# Substitutions in an antibody Fv directed at a Bacillota S1 RNA-binding domain-containing protein

Target, S1 RNA-binding domain-containing protein from Bacillota: MSIEVGNKLKGKVTGIKKFGAFVELPEGKSGLVHISEVADNYVEKVEDHLSVGDEVEVKVLSIADDGKISLSIKKAKDRPR

Starting Fv (heavy chain HC and light chain LC, each numbered sequentially): VH: QVQLVQSGAEVKKPGSSVKVSCKASGGTISSLAISWVRQAPGQGLEWMGWILRMWGFENYAQKFQGRVIITADESSNTAYMELNSLKSEDTAVYYCAKLGDESASSFLDYIDGGLGIWGQGTMVTVSS VL: DIVLTQTPLSLPVSLGDQASISCRSSQSLLSSDGDNYLHWYLQKPGQSPKLLIYKASNRASGVPDRFSGSGSGTDFTLKISRVEAEDLGVYFCSQDDMDDDGTFGAGTKLELK

Backbone model:
Amino acid sequence: MSIEVGNKLKGKVTGIKKFGAFVELPEGKSGLVHISEVADNYVEKVEDHLSVGDEVEVKVLSIADDGKISLSIKKAKDRPR
Amino acid sequence: QVQLVQSGAEVKKPGSSVKVSCKASGGTISSLAISWVRQAPGQGLEWMGWILRMWGFENYAQKFQGRVIITADESSNTAYMELNSLKSEDTAVYYCAKLGDESASSFLDYIDGGLGIWGQGTMVTVSS
Amino acid sequence: DIVLTQTPLSLPVSLGDQASISCRSSQSLLSSDGDNYLHWYLQKPGQSPKLLIYKASNRASGVPDRFSGSGSGTDFTLKISRVEAEDLGVYFCSQDDMDDDGTFGAGTKLELK
């Protein structure tokens, strides 16, 4: 699956910080999941929801001109059903 | 390559405030993690806080909480550190520095490295 | 706050000597990601600090290979295999993982005998 805005990809969590999580994507690419994009409800600590090594599905929110990839776990989830 | 150029030296009276600027070139300020570090004359280094504008995240050392405001302005590509209620103990050289290797142009290029690019420093003297 | 204790505080050398500087942390700097968030800087007189080593053992861009860092947990060492005149100055260790308040050691002055 190509890395394009709106696409859903599987990735692996490679780093956990107070502000979010780093996720390794296909082809050696990396992106960031901001703490506000981890879950639908309020997330106090990223480490309560994610661990290094977790496989997660992410949605590409944006790709900046410098190649920065912003991701969402909460927006990667299907609507109910 | 990223460069950080700071504003000029300032002389301030106790009780006033100072706002030091840190202009980036070779990179976009919002995608850089910018830290502020100070050094009193003849003393060691003291971390003050940092900002990553693109994620809306900022963090301040506990010692400076309530007195320091760190911001970044995308339109001028400049980060700022404002220190309020100045005391003579605040006399120091104030540095801005970016996280990562000298060649890194964004936070994602170099995650959680040391401070690889430093501004030239801004002397702030607080005297009555 | 995490206290970083550097030894020695002053290290007189002759050019060509090997030099070794220790940094000891009051708490482990080994993160859950497997990296040690301990960095080394050199500050020459009248200059800004310059990053030498990040995450304990990685040389920053442009740093000569005579500089090496080692250690894990609470005990870290910076070594200079052959001191040159441009290496003189004050060396600082620091800990910083962007989550907690960063701190610096007091510095080690590398100076000619």

All structures, and all gains, losses and neutral effects described here, are computational estimates rather than measurements.

## Step 1

HC F57→L was paired with LC M98→I. The CDR-H2 phenylalanine had packed against target F19, which the CDR-L3 methionine only grazed. The pair was predicted to impair binding and was dropped. No reliable pose emerged, so neither substitution could be singled out.

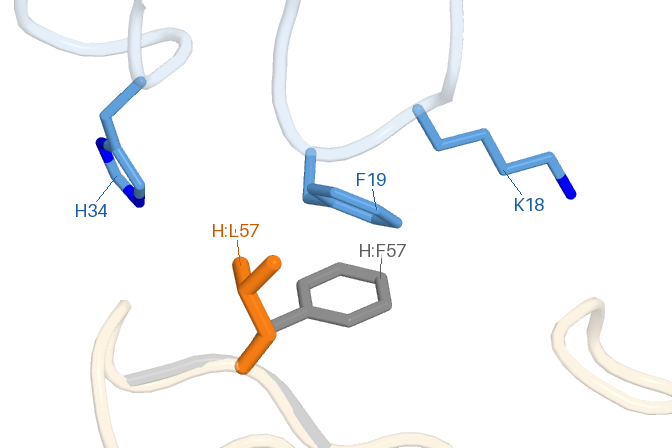
HC F57→L overlaid on the parent pose near target K18, F19 and H34, with the old side chain gray, the new one orange and target residues blue. In every panel, a dashed line is a polar contact in that particular model; the discussion ignores those that don't recur across predictions.

## Step 2

LC M98→I was next combined with HC W55→Y. The tryptophan had lain against target L32 and H34, its backbone hydrogen-bonding to H34. This variant was also predicted to impair binding, and the parent sequence stood. The pose was again uncertain, though the shared isoleucine, branched and less flexible than methionine, was a possible cause.

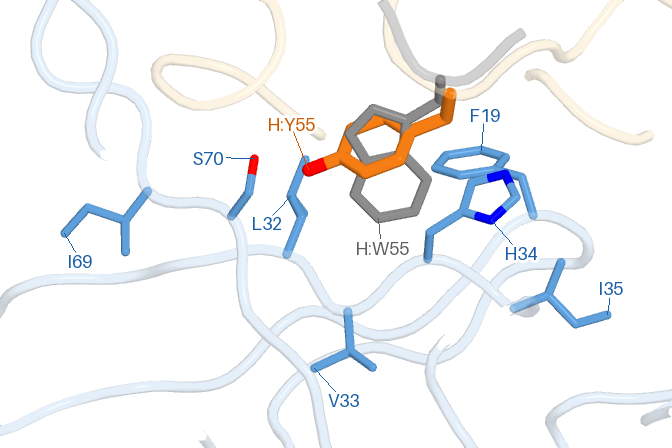
HC W55→Y overlaid on the parent pose near target L32, H34, I69 and S70.

## Step 3

HC W55→Y was tried with HC S31→T, in CDR-H1, where the serine had hydrogen-bonded to target D66. Together they were predicted to improve binding, and both entered the parent sequence.

The threonine kept that bond and packed against target D66 and K68, plausibly helped by its extra methyl group. The tyrosine gave up target H34 but retained L32, reached S70 and hydrogen-bonded to the I69 backbone. LC M98 also settled against target F19, adding to the suspicion that replacing it had been costly.

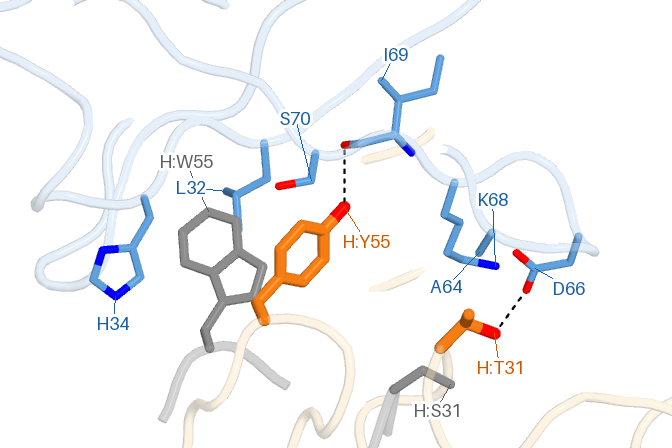
HC W55→Y and HC S31→T with target L32, H34, D66, K68, I69 and S70.

## Step 4

HC I111→D replaced a CDR-H3 residue that packed on target F22 and K68, while LC S32→V changed one that just brushed target V52. The combination was predicted to impair binding and was discarded. There was no dependable pose, but a carboxylate beside a phenyl ring would pay to shed its water, making the aspartate the likelier culprit.

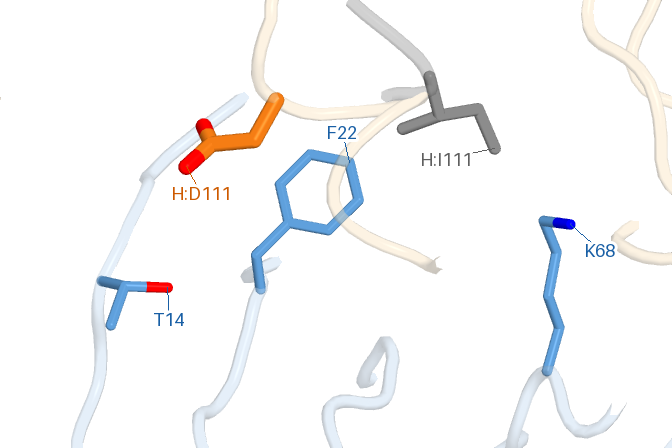
HC I111→D overlaid on the parent pose near target T14, F22 and K68.

## Step 5

LC Y37→R and LC D97→S both involved target K17, to which the CDR-L1 tyrosine and the backbone of the CDR-L3 aspartate had hydrogen-bonded. They were predicted to impair binding severely, and neither was kept. The pose was unresolved. Adding a positive charge while also removing a negative one may have made this region inhospitable to the lysine.

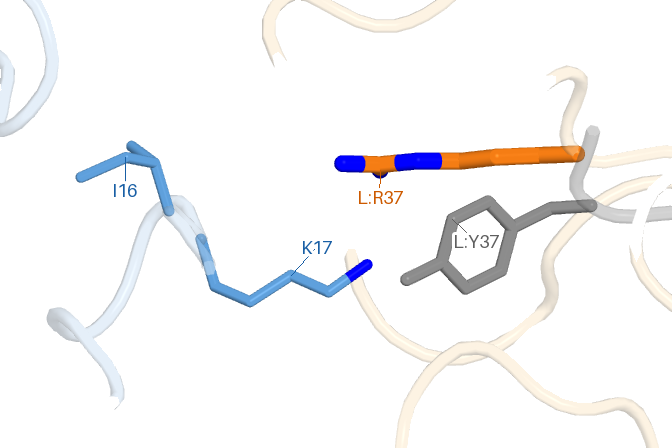
LC Y37→R near target I16 and K17.

## Step 6

HC Y55→T and HC F107→Q exchanged aromatic residues for polar ones. The tyrosine had engaged target L32, I69 and S70, and the CDR-H3 phenylalanine had covered F22, S30, G31 and K68. The changes were predicted to impair binding greatly, leaving the parent sequence as it was. Without a trustworthy pose, lost ring packing was only a plausible explanation.

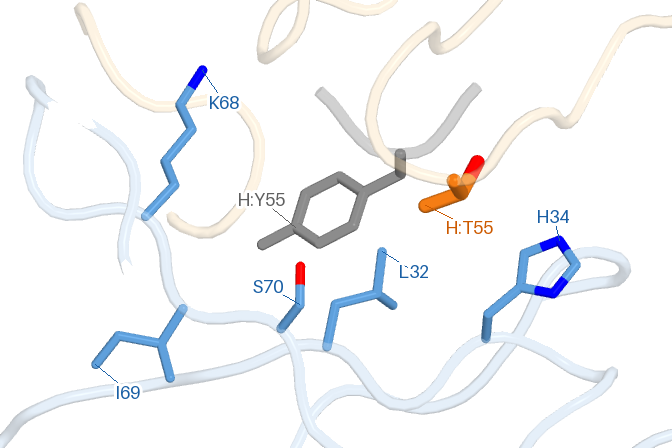
HC Y55→T near target L32, H34, K68, I69 and S70.

## Step 7

HC F107→T, at the same ring over target F22, accompanied HC M54→Q, whose methionine had rested on target A64 and K68. This pairing was predicted to impair binding and was set aside. It gave no clear pose, although both replacements were more polar and probably less suited to those nonpolar contacts.

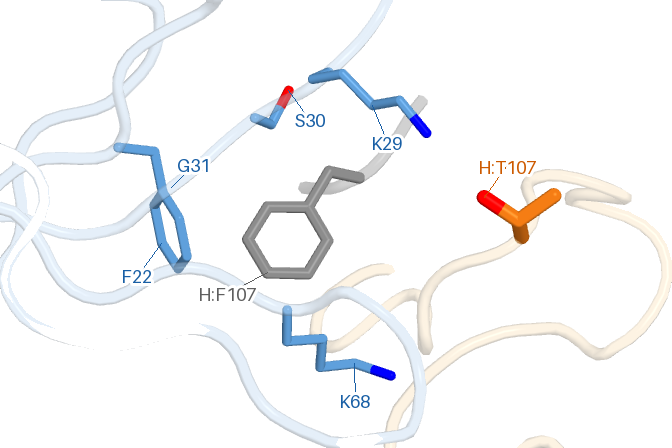
HC F107→T overlaid on the parent pose near target F22, S30, G31 and K68.

## Step 8

HC T31→A, LC D99→Q and LC D100→W were made together. The threonine had hydrogen-bonded to target D66 and packed on D66 and K68. LC D99 had packed on target K17 and K18 and bonded to the K18 backbone, while LC D100 had formed a salt bridge with K18.

The set was predicted to impair binding sharply and was rejected. No pose could be trusted, but losing a hydroxyl and both acids, while adding a bulky indole, could have disturbed both target loops at once.

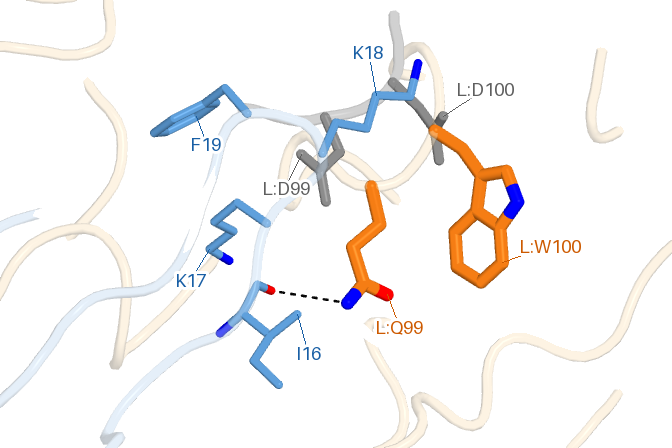
LC D99→Q and LC D100→W near target K17, K18 and F19.

## Step 9

HC F57→L returned, now with HC D112→T. By this stage the phenylalanine touched target F19, L32 and H34, and the aspartate formed a salt bridge with K17. The substitutions were predicted to improve binding and were carried forward.

The leucine still packed on target F19 and H34, whereas the threonine hardly reached K17. HC Y55 gained packing on target I69, and LC Y37 on K17. The salt bridge was evidently dispensable, and the gain may have come from neighbors settling more closely.

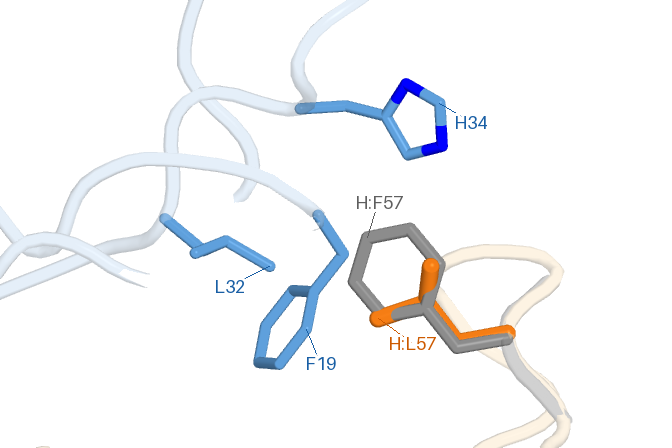
HC F57→L with target F19, L32 and H34.

## Step 10

HC L108→F enlarged a CDR-H3 residue that packed on target F22, and LC S31→D placed an acid where serine had skimmed target K17. Binding was predicted to be essentially unchanged, so the parent sequence was retained. The new ring extended to target G15 and K17 as well as F22, but the aspartate formed no salt bridge, and HC L57 lost its packing on target H34.

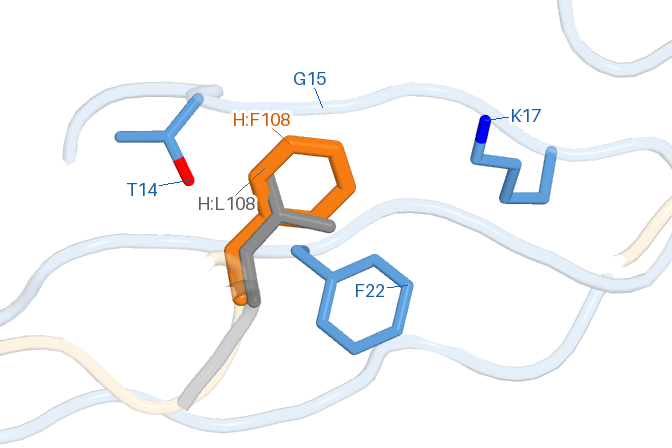
HC L108→F with target T14, G15, K17 and F22.

## Step 11

HC L108→F was then made alone, again replacing the leucine on target F22. It was predicted to improve binding and joined the parent sequence.

The ring once more spanned target G15, K17 and F22, although HC Y110 lost contact with target K68. Glycine has no side chain, so it probably left room for a flat ring to lie along the strand. The comparison suggested that LC S31→D had cancelled this benefit in step 10.

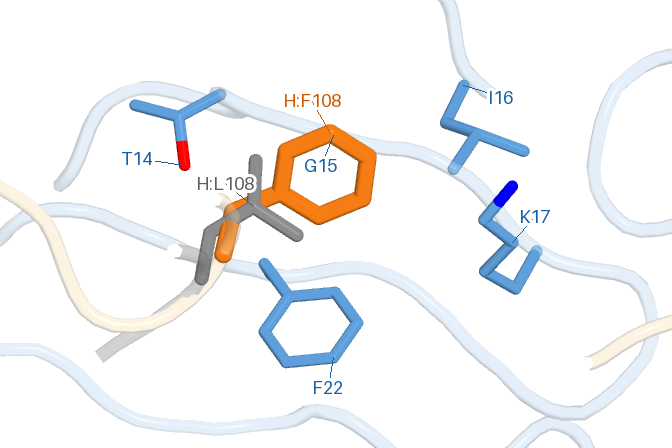
HC L108→F with target T14, G15, I16, K17 and F22.

## Step 12

HC Y110→E changed a residue with no persistent target contact, and LC D100→T replaced the salt-bridge partner of target K18. The two were predicted to improve binding, and both were adopted.

The glutamate formed a salt bridge with target K68, and the HC T31 backbone gained a hydrogen bond to that same residue. The new threonine barely met target K18, and LC Y37 stopped packing on K17. Engaging target K68 may have outweighed these losses, though neither substitution was tested alone.

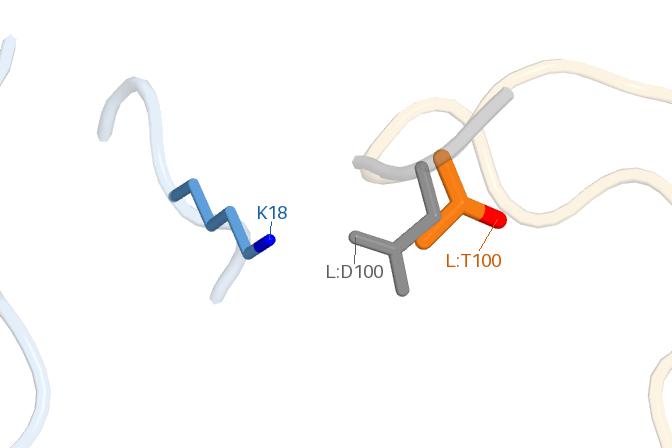
LC D100→T beside target K18.

## Step 13

HC L57→P was combined with LC D97→E. The leucine had packed on target F19 and H34, and the aspartate's backbone had hydrogen-bonded to K17. The pair was predicted to impair binding substantially and went no further.

The proline lost target F19 and only grazed H34, while the glutamate lost the bond to K17. Proline's short, constrained ring probably fitted poorly, and preserving the charge at LC 97 had not preserved the contact.

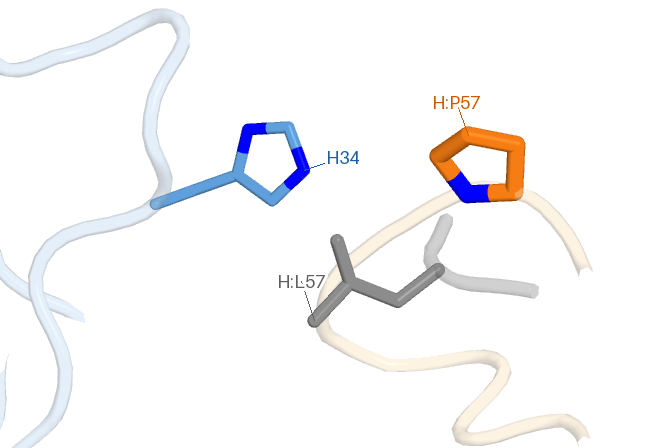
HC L57→P near target H34, with the parent binder overlaid on the new pose.

## Step 14

HC Y55→D, HC F108→S and HC T112→V were introduced together. The tyrosine had engaged target L32, I69 and S70, the phenylalanine had covered G15, K17 and F22, and the threonine had brushed K17. This variant was predicted to impair binding heavily and was abandoned.

The aspartate touched target L32 and hydrogen-bonded to S70 but lost I69. The serine retained only target F22, and the valine made no lasting contact. HC M54 left target I69 and S70, and HC T31 traded packing on K68 for A64. New contacts from HC F107 to target S30 and L32 apparently could not compensate for the missing rings.

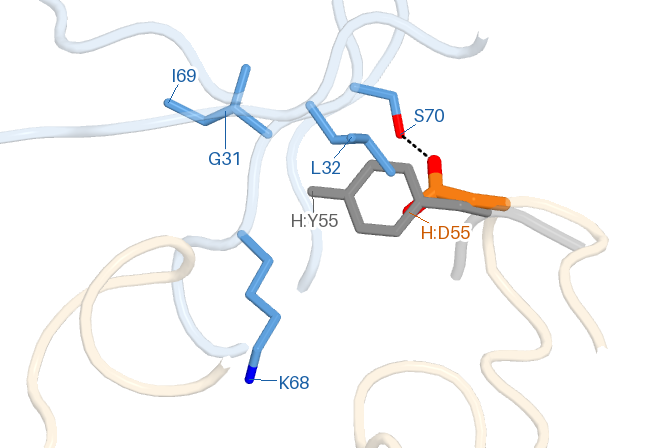
HC Y55→D with target G31, L32, K68, I69 and S70.

## Step 15

HC L32→I, HC F107→Y and LC Y37→R were combined. The leucine had only grazed target K68, the phenylalanine had packed on F22 and K68, and the tyrosine had scarcely touched K17. The trio was predicted to improve binding and became the parent sequence.

HC Y107 covered target F22, S30, G31 and K68, while the isoleucine made no steady contact. HC T28 gained packing on target D66, HC M54 on I63 and HC F108 on T14. Broader packing may have outweighed the loss of the HC E110 salt bridge and HC T31 backbone bond to target K68. LC R37 sat close to the like-charged target K17, so it may have been merely tolerated, perhaps because LC D97 was present, unlike in step 5.

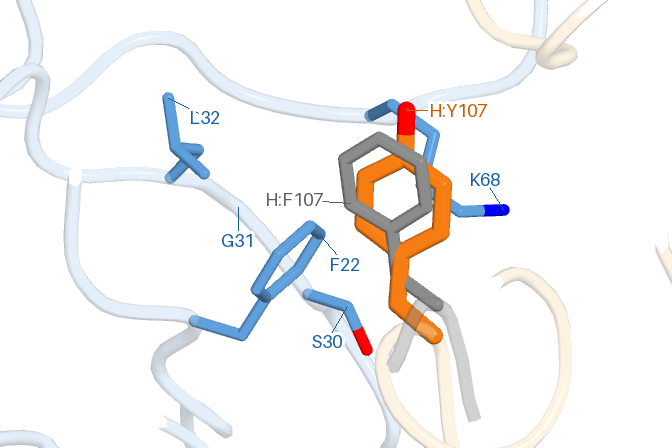
HC F107→Y with target F22, S30, G31, L32 and K68.

## The resulting design

The step 15 sequence was the best overall, with a confidently modelled interface and far better predicted binding than the start. It carried HC S31→T, L32→I, W55→Y, F57→L, F107→Y, L108→F, Y110→E and D112→T, with LC Y37→R and D100→T.

Final Fv: VH: QVQLVQSGAEVKKPGSSVKVSCKASGGTISTIAISWVRQAPGQGLEWMGWILRMYGLENYAQKFQGRVIITADESSNTAYMELNSLKSEDTAVYYCAKLGDESASSYFDEITGGLGIWGQGTMVTVSS VL: DIVLTQTPLSLPVSLGDQASISCRSSQSLLSSDGDNRLHWYLQKPGQSPKLLIYKASNRASGVPDRFSGSGSGTDFTLKISRVEAEDLGVYFCSQDDMDTDGTFGAGTKLELK

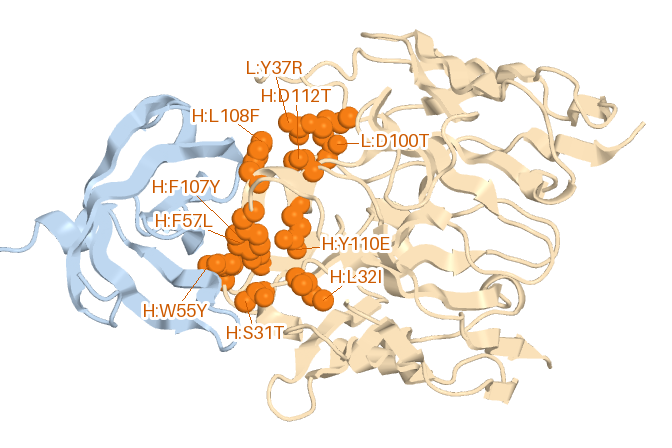
The final complex, with the target pale blue, the binder pale orange and side chains differing from the start as orange spheres.

## What this target wants from a binder

The predictions favored broad packing across the target's strands. Around target F22, that meant aromatic rings at HC 107 and 108 and isoleucine at HC 111; only HC L108→F was shown to help on its own. HC M54 and Y55 suited the surface formed by target L32, I63, A64 and K68 to S70, with the tyrosine bonding to the I69 backbone. Target F19 took hydrophobic partners in HC W50, HC L57 and LC M98.

Polar contacts were favored at the edges: threonine at HC 31 for target D66, and aspartates at LC 97 and 99, which both formed salt bridges with target K17 in the final model. The salt bridges from HC 110, HC 112 and LC 100 appeared expendable.

Although always changed in combination, the things to avoid appeared to be small or nonaromatic polar residues at HC 55, 107 and 108, an acid at HC 111, proline at HC 57, and replacements for LC D97, M98 or D99.